Side-chain replacements in a minibinder directed at thioredoxin

The target is thioredoxin, with the sequence: MTKDGELLTVTDDSFDREVLESDIPVLVDFWAPWCGPCRMIAPVVEELAKDYEGRLSVAKVNVDENPATAQRYQVMGIPTLILFKNGQAVERFVGYMPKEDLERKIDALL

The starting minibinder has the sequence: SIREELEKVILELARIFAKIRKKEFTYELLKNSAEDYKDKPDIMVKFLKEAFEYEAREQKDLDKKLAKEYKKKLKEAEKLVKELKKLQ

Predicted starting complex, target first:
């Protein structure tokens, strides 16, 4: 597994272990390299991974390479962020939004 | 209407792009993104333009026929966006 702080690269094969079985909440970023808005939110989720170290993990799922996970959680458009807590999807954020807005929503659910 | 015509061209672009990428799921992602940008079709057309530009740069064996078809439809979408903006 490649890690950089609390930023995880997750695949169809590792999703259950890395996200659903996590001891802390996981914010999952569903993205694709051809998606311009996905590239705009990438630095935001990287900052969240640092700011929430120990309280939240951030995982990235490339939907081009991992369609089963994207379909399992009905990822409809990209970027889509899904917050997982205790193995369950508890909130969904579709499209780009500023870091401050994400922080406010995440804090309410931790 | 111009909006309905643009919506059809956007979905056609999404279908062609999915063929270029050889990934069935790409169409569903773009179709759903088009719904997210329903009120901002200029942004959706820009997304489709930039997505193609990325793929054309990265793909070794880009299908030239599909690429030509995409570029033609993209110009059509850009024209319709311009026409739609005149009505706003």
């Amino acid at each position: 597994m490649t890690k950089d702080g609390e930023l995880l690269t997750v695949t169809d094969d590792s999703f259950d272990r890395e996200v659903l079985e996590s001891d802390i909440p996981v914010l999952v970023d569903f993205w694709a390299p051809w998606c311009g808005p996905c590239r705009m939110i990438a630095p935001v989720v990287e900052e969240l991974a640092k700011d929430y170290e120990g309280r939240l993990s951030v995982a990235k799922v490339n939907v081009d390479e991992n369609p089963a996970t994207a379909q399992r959680y009905q990822v409809m458009g990209i970027p889509t962020l899904i917050l997982f807590k205790n193995g369950q999807a508890v909130e969904r954020f579709v499209g780009y939004m500023p870091k401050e807005d994400l922080e406010r929503k995440i804090d309410a659910l931790l | 209407s111009i909006r309905e015509e643009l919506e059809k061209v956007i979905l056609e672009l999404a279908r062609i792009f999915a063929k270029i990428r050889k990934k069935e799921f790409t169409y569903e992602l773009l179709k759903n993104s088009a719904e997210d940008y329903k009120d901002k079709p200029d942004i959706m057309v820009k997304f489709l333009k930039e997505a193609f530009e990325y793929e054309a740069r990265e793909q070794k064996d880009l299908d030239k026929k599909l690429a030509k078809e995409y570029k033609k439809k993209l110009k059509e979408a850009e024209k319709l966006v311009k026409e739609l903006k005149k009505l706003q």

All structures and binding outcomes described here are computed rather than measured.

1. The first trial, p.Ala51Val, alters a residue in the binder's third helix that rests against target Trp34. With this replacement, the binder is predicted to bind less readily. The variant cannot be placed on the target with confidence, possibly because the branched valine needs more room than the site offers. The parent sequence is retained.

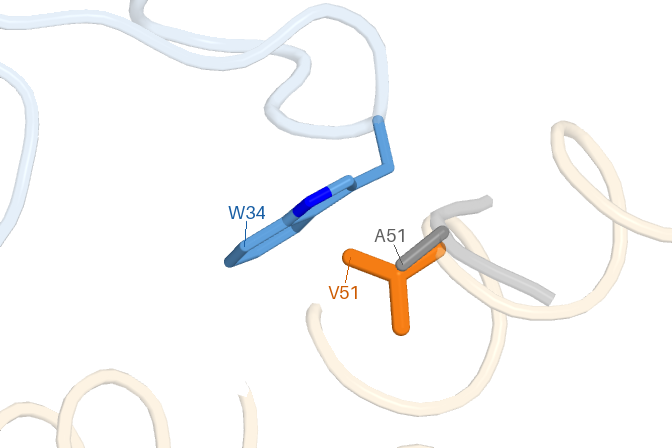
The p.Ala51Val site beside target Trp34, with the old side chain in gray, the new one in orange and the target residue in blue. Here and below, any dashes link polar atoms that lie close in one sampled model; a bond that most other predictions lack is treated as absent in the text.

2. In the second helix, p.Thr26Ser removes a methyl group from a residue lying against target Trp34. The modelled binder probably holds the target about as tightly as before, and the replacement is not kept. Serine only grazes target Trp34 and Asp64, while binder Phe25 gains contact with target Pro67. The methyl group appears dispensable.

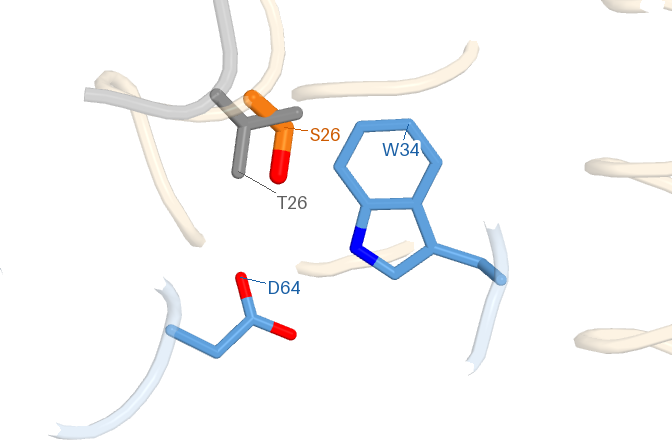
The p.Thr26Ser site with target Trp34 and Asp64.

3. The replacement p.Arg21Lys exchanges a first-helix arginine that leans on target Trp34 and forms a salt bridge with target Asp64. Predicted affinity improves, and Lys21 enters the parent sequence. Lysine, also long and positively charged, preserves both interactions, while binder Glu55 now lies near the like-charged Asp64. These contacts do not explain the advantage.

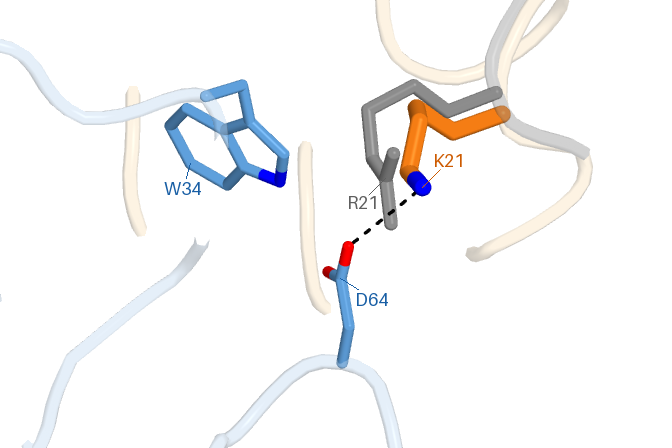
The p.Arg21Lys site with target Trp34 and Asp64.

4. Binder Phe17, also in the first helix, touches target Trp34, and p.Phe17Ser substitutes a small polar side chain for it. The computed verdict is a greatly impaired binder, so Phe17 stays. No reliable bound arrangement emerges. Serine presumably cannot supply the broad nonpolar surface that phenylalanine presents to the tryptophan.

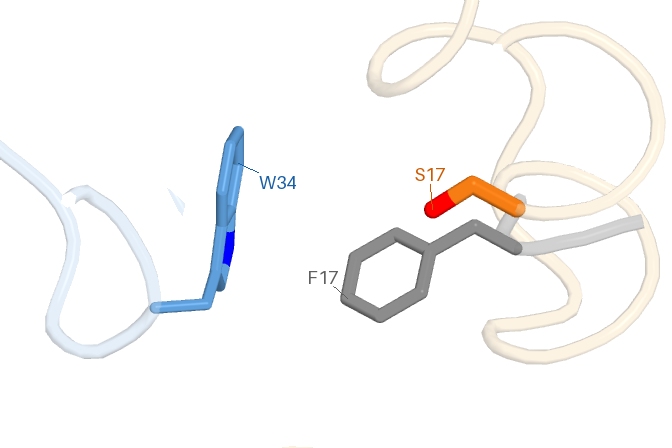
The p.Phe17Ser site with target Trp34.

5. The replacement p.Asp36Arg reverses the charge of a second-helix residue that scarcely reaches target Val94. The predicted effect on binding is strongly positive, and Arg36 is carried forward. Arginine settles against Val94, and binder Phe25 gains contact with target Val63. Reach is a likely factor, since the long arginine can span a gap that aspartate leaves open.

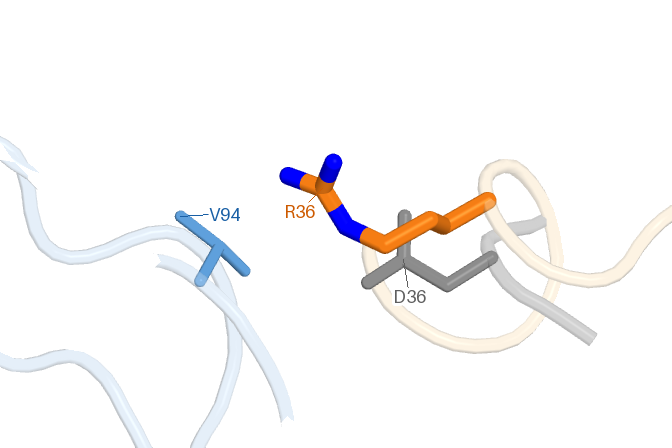
The p.Asp36Arg site with target Val94.

6. Binder Leu62 occupies a loop and has no lasting contact with the target. Carrying p.Leu62Ile, the binder is expected to bind much as before. Isoleucine likewise stays clear of the target, which probably accounts for the result, although binder Phe25 loses contact with target Val63. The parent sequence is unchanged.

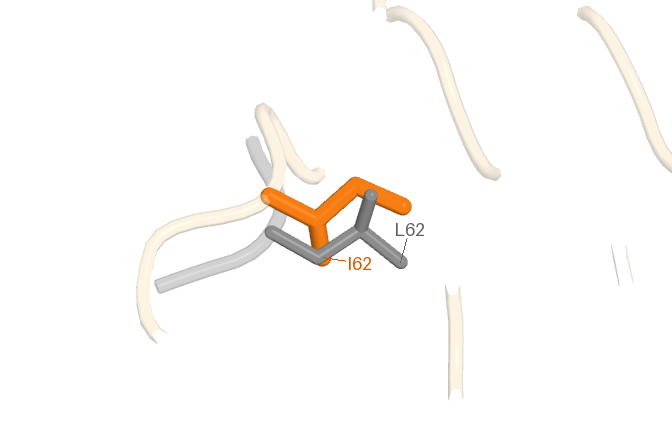
The p.Leu62Ile site, with no target residue near enough to draw.

7. In the fourth helix, p.Lys82Glu reverses the charge of another residue without a persistent target partner. The prediction suggests that binding remains about as tight, and Lys82 is retained. Glutamate finds no partner either, and the contact between binder Phe25 and target Val63 again lapses. Charge seems to matter little at this position.

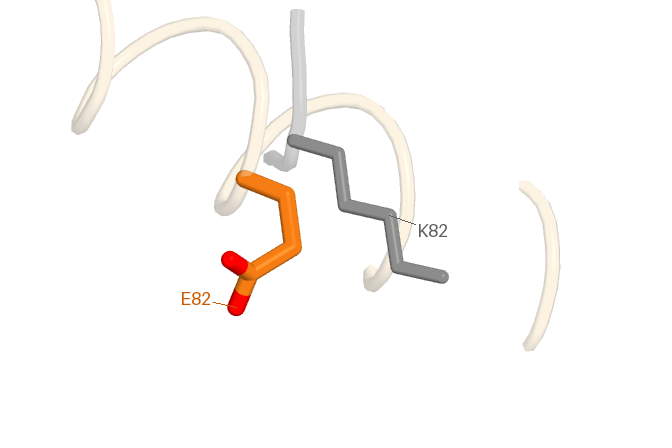
The p.Lys82Glu site, with no target residue near enough to draw.

8. Binder Asn32, in the second helix, lies against target Met76 and hydrogen-bonds to its backbone; p.Asn32Asp converts its amide to a carboxylate. Computed affinity is essentially unchanged, and Asn32 stays. Aspartate loses the hydrogen bond but touches target Met76 and Gly77, while binder Arg36 gains a bond to the backbone of target Ile78. The nearly identical shape of the side chain may preserve the fit.

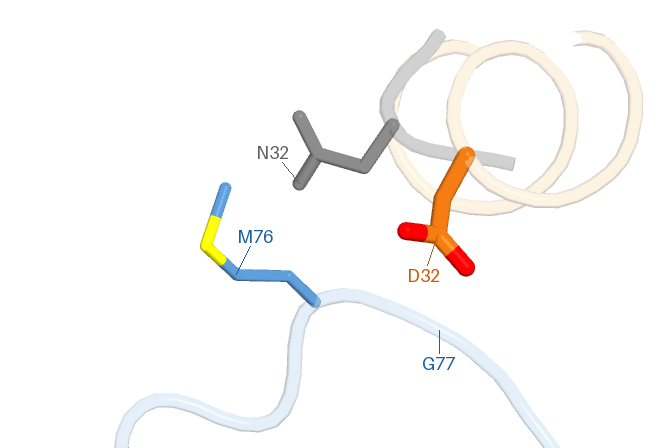
The p.Asn32Asp site with target Met76 and Gly77.

9. The replacement p.Leu30Ser shortens a second-helix side chain that contacts target Trp34. This variant is predicted to be an improved binder and becomes the parent sequence. Serine still touches Trp34. Binder Glu28 now meets target Met76, and binder Ser33 and Arg36 hydrogen-bond to the target backbone at Ile78 and Gly77, respectively. Binder Phe25 parts from target Val63, and binder Thr26 from Trp34. Removing bulk may let the helix settle more favorably along the target's Met76 to Ile78 loop.

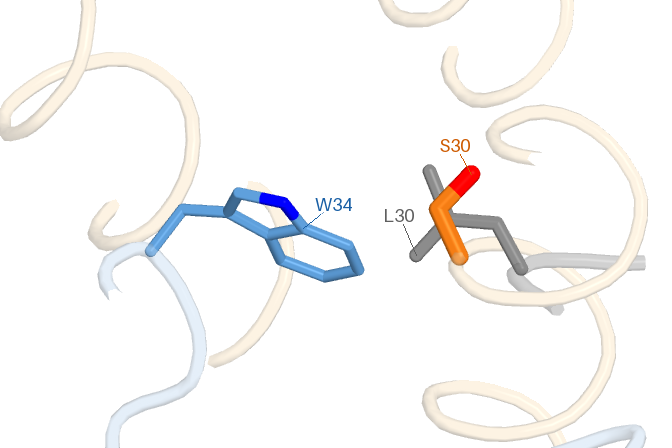
The p.Leu30Ser site with target Trp34.

10. With p.Asn32Phe, an aromatic ring replaces the amide that touches target Met76 and bonds to its backbone. The modelled effect on binding is strongly negative, and the replacement is discarded. Phenylalanine still meets Met76, but the hydrogen bond disappears, as does the contact of binder Glu28 with Met76. Since aspartate gives up the same bond without evident cost, the ring's bulk is the likelier cause.

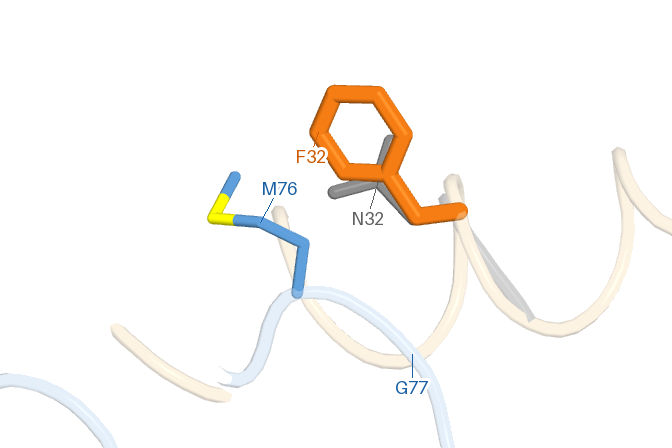
The p.Asn32Phe site with target Met76 and Gly77.

11. The replacement p.Ala51Ser adds a hydroxyl to the third-helix alanine adjoining target Trp34. So modified, the binder is predicted to bind about as readily as before, and Ala51 remains. Serine hydrogen-bonds to the backbone of Trp34, binder Glu55 touches the same residue, and binder Lys23 forms a salt bridge with target Glu65. A small, unbranched side chain seems to fit, though the added contacts bring no clear benefit.

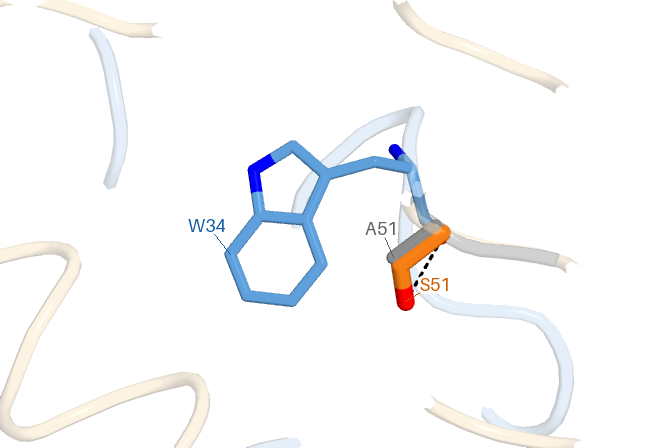
The p.Ala51Ser site with target Trp34.

12. Binder Phe47, in the third helix, covers target Trp34, Cys35 and Pro37; p.Phe47Gln exchanges its ring for a flexible polar chain. This is expected to leave the binder far less tightly bound, and Phe47 is kept. The modelled complex is too uncertain for contacts to be assigned. Glutamine is plausibly a poor match for this largely nonpolar patch.

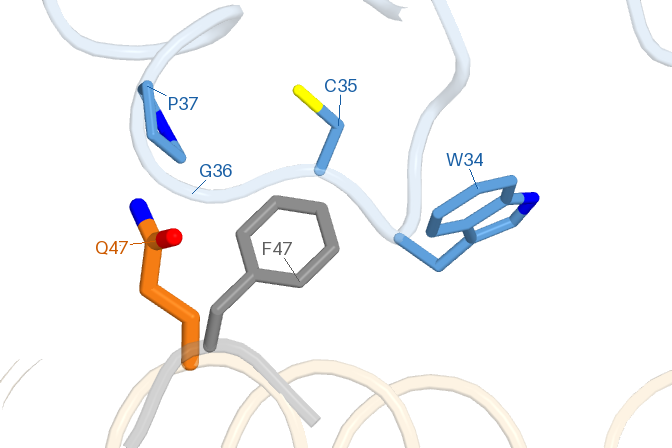
The p.Phe47Gln variant laid onto the parent's pose, with target Trp34, Cys35, Gly36 and Pro37.

13. The replacement p.Lys21Glu reverses the charge of the lysine that rests on target Trp34 and pairs with target Asp64. Predicted affinity falls sharply, so Lys21 stays. No dependable binding geometry is found. Arginine and lysine both form the salt bridge, whereas glutamate would probably be repelled by Asp64, suggesting a need for positive charge here.

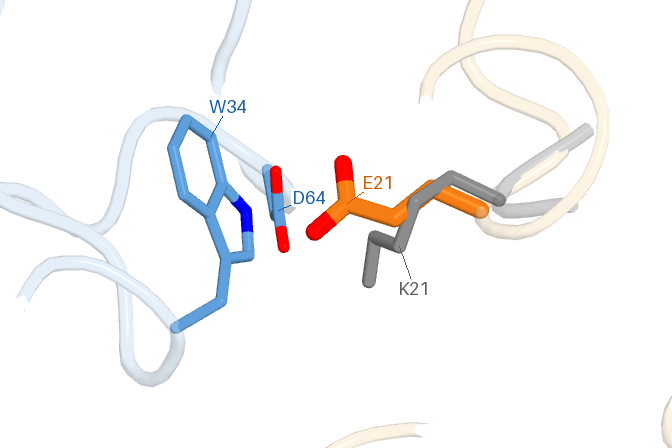
The p.Lys21Glu variant laid onto the parent's pose, with target Trp34 and Asp64.

14. In the second helix, p.Ser33Ile replaces a serine that hydrogen-bonds to the backbone of target Ile78. The computed verdict is a roughly equivalent binder, and Ser33 is retained. Isoleucine trades the bond for contact with target Trp34, Cys35 and Pro37. Binder Asn32, Arg36 and Phe47 reach target Gly77, Gly95 and Gly36, respectively, but binder Phe25 leaves target Ala70 and Gln71, and binder Leu29 leaves target Val63. The gains and losses may cancel.

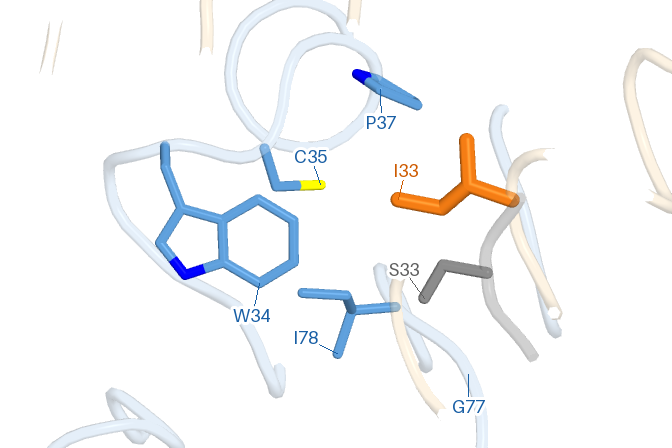
The p.Ser33Ile site with target Trp34, Cys35, Pro37, Gly77 and Ile78.

15. Binder Phe25 extends from the second helix to target Ala70 and Gln71, and p.Phe25Val shortens it. The predicted effect is strongly negative, and the parent sequence stands. Valine makes no sustained contact, and binder Leu29, Ser30 and Ser33 lose their respective links to target Val63, Trp34 and Ile78. New contacts by binder Thr26, Arg36 and Phe47 apparently do not compensate. Although hydrophobic, valine is probably too short to anchor this end of the helix.

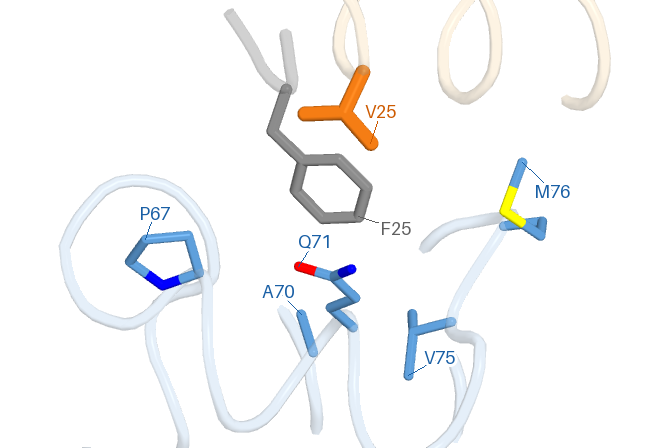
The p.Phe25Val site with target Pro67, Ala70, Gln71, Val75 and Met76.

16. The replacement p.Phe25Tyr adds a hydroxyl to the same ring, which lies against target Ala70 and Gln71. With it, the binder is expected to bind much as before, and Phe25 is kept. Tyrosine preserves those contacts, reaches target Pro67 and hydrogen-bonds to the backbone of target Val75, a residue that binder Leu29 now also touches. The aromatic ring seems to be what matters, with the hydroxyl adding little.

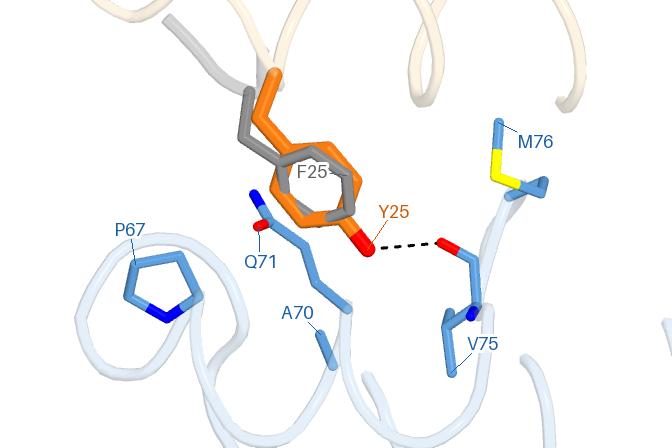
The p.Phe25Tyr site with target Pro67, Ala70, Gln71, Val75 and Met76.

17. With p.Phe47Asn, a short amide replaces the ring that spans target Trp34, Cys35 and Pro37. The binder is predicted to hold the target much more weakly, and the replacement is dropped. As with glutamine, its placement is unresolved, which supports the inference that this patch needs a large nonpolar partner.

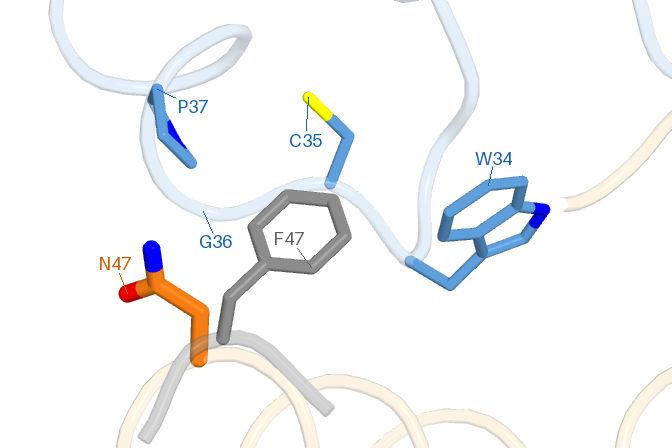
The p.Phe47Asn variant laid onto the parent's pose, with target Trp34, Cys35, Gly36 and Pro37.

18. The replacement p.Asn32Thr puts a beta-branched residue where asparagine touches target Met76 and bonds to its backbone. Modelled affinity is greatly reduced, and Asn32 stays. Threonine keeps both interactions and also meets target Gly77, so its own contacts do not explain the loss. Binder Arg36, however, loses its bond to the backbone of target Ile78; branching close to the binder's main chain may disturb the seating of the helix.

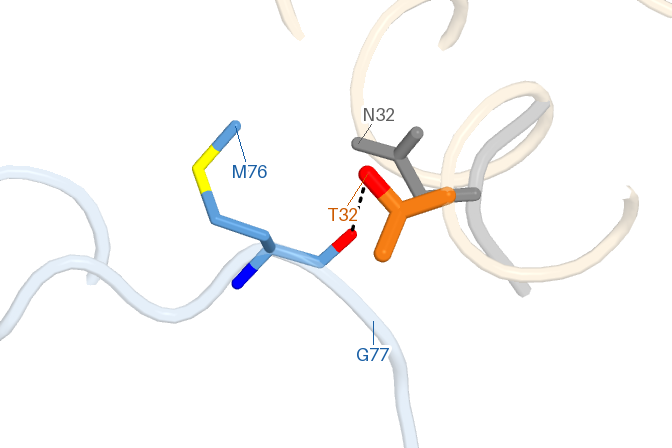
The p.Asn32Thr site with target Met76 and Gly77.

19. This trial applies p.Ala51Val to the present parent sequence, in which the alanine still adjoins target Trp34. The predicted verdict is a severely impaired binder, and Ala51 is retained. Valine does touch Trp34 here, so the contact alone does not explain the result. Because serine is tolerated and valine is disfavored in both backgrounds, crowding is a reasonable inference.

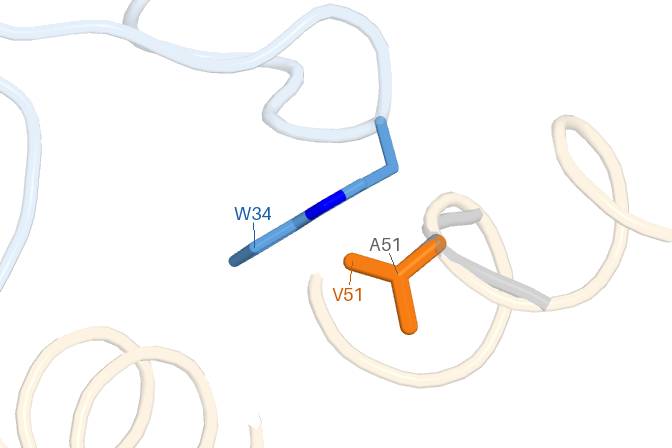
The p.Ala51Val site in trial 19, with target Trp34.

The best design carries p.Arg21Lys, p.Leu30Ser and p.Asp36Arg, and is predicted to bind far better than the starting minibinder, through a confidently modelled interface. Its sequence is: SIREELEKVILELARIFAKIKKKEFTYELSKNSAERYKDKPDIMVKFLKEAFEYEAREQKDLDKKLAKEYKKKLKEAEKLVKELKKLQ

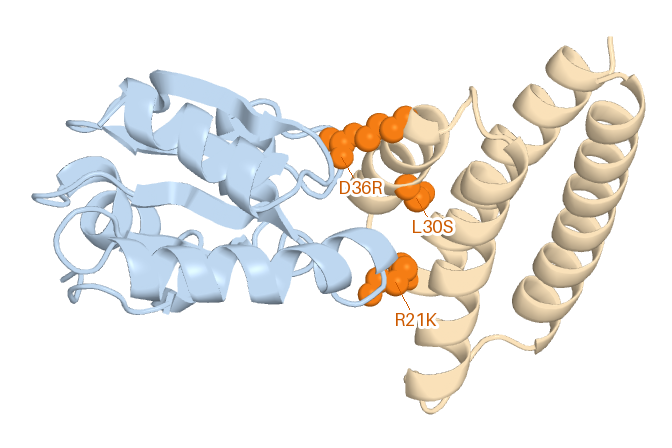
The whole final complex, with the target in pale blue, the binder in pale orange and the side chains that differ from the start as orange spheres.

Against thioredoxin, the predictions favor a binder that surrounds target Trp34 with side chains of well-matched size. Binder Phe17, Phe47 and Tyr54 provide aromatic surface, with Phe47 extending over target Cys35 and Pro37, although Tyr54 is untested. Small residues suit binder positions 30 and 51: serine at the former, and alanine or serine at the latter. Binder position 21 calls for a positive charge facing target Asp64, with lysine preferred to arginine.

Along the binder's second helix, the predictions favor an aromatic ring at position 25 against target Ala70 and Gln71, and asparagine or the similarly shaped aspartate at position 32 beside target Met76. At position 36 they favor arginine, which in the best design reaches target Val94 and hydrogen-bonds to target Thr80 and the backbone from Gly77 to Pro79. The choices to avoid in the binder are smaller polar residues at positions 17 and 47, negative charge at 21, valine at 25 or 51, and phenylalanine or threonine at 32.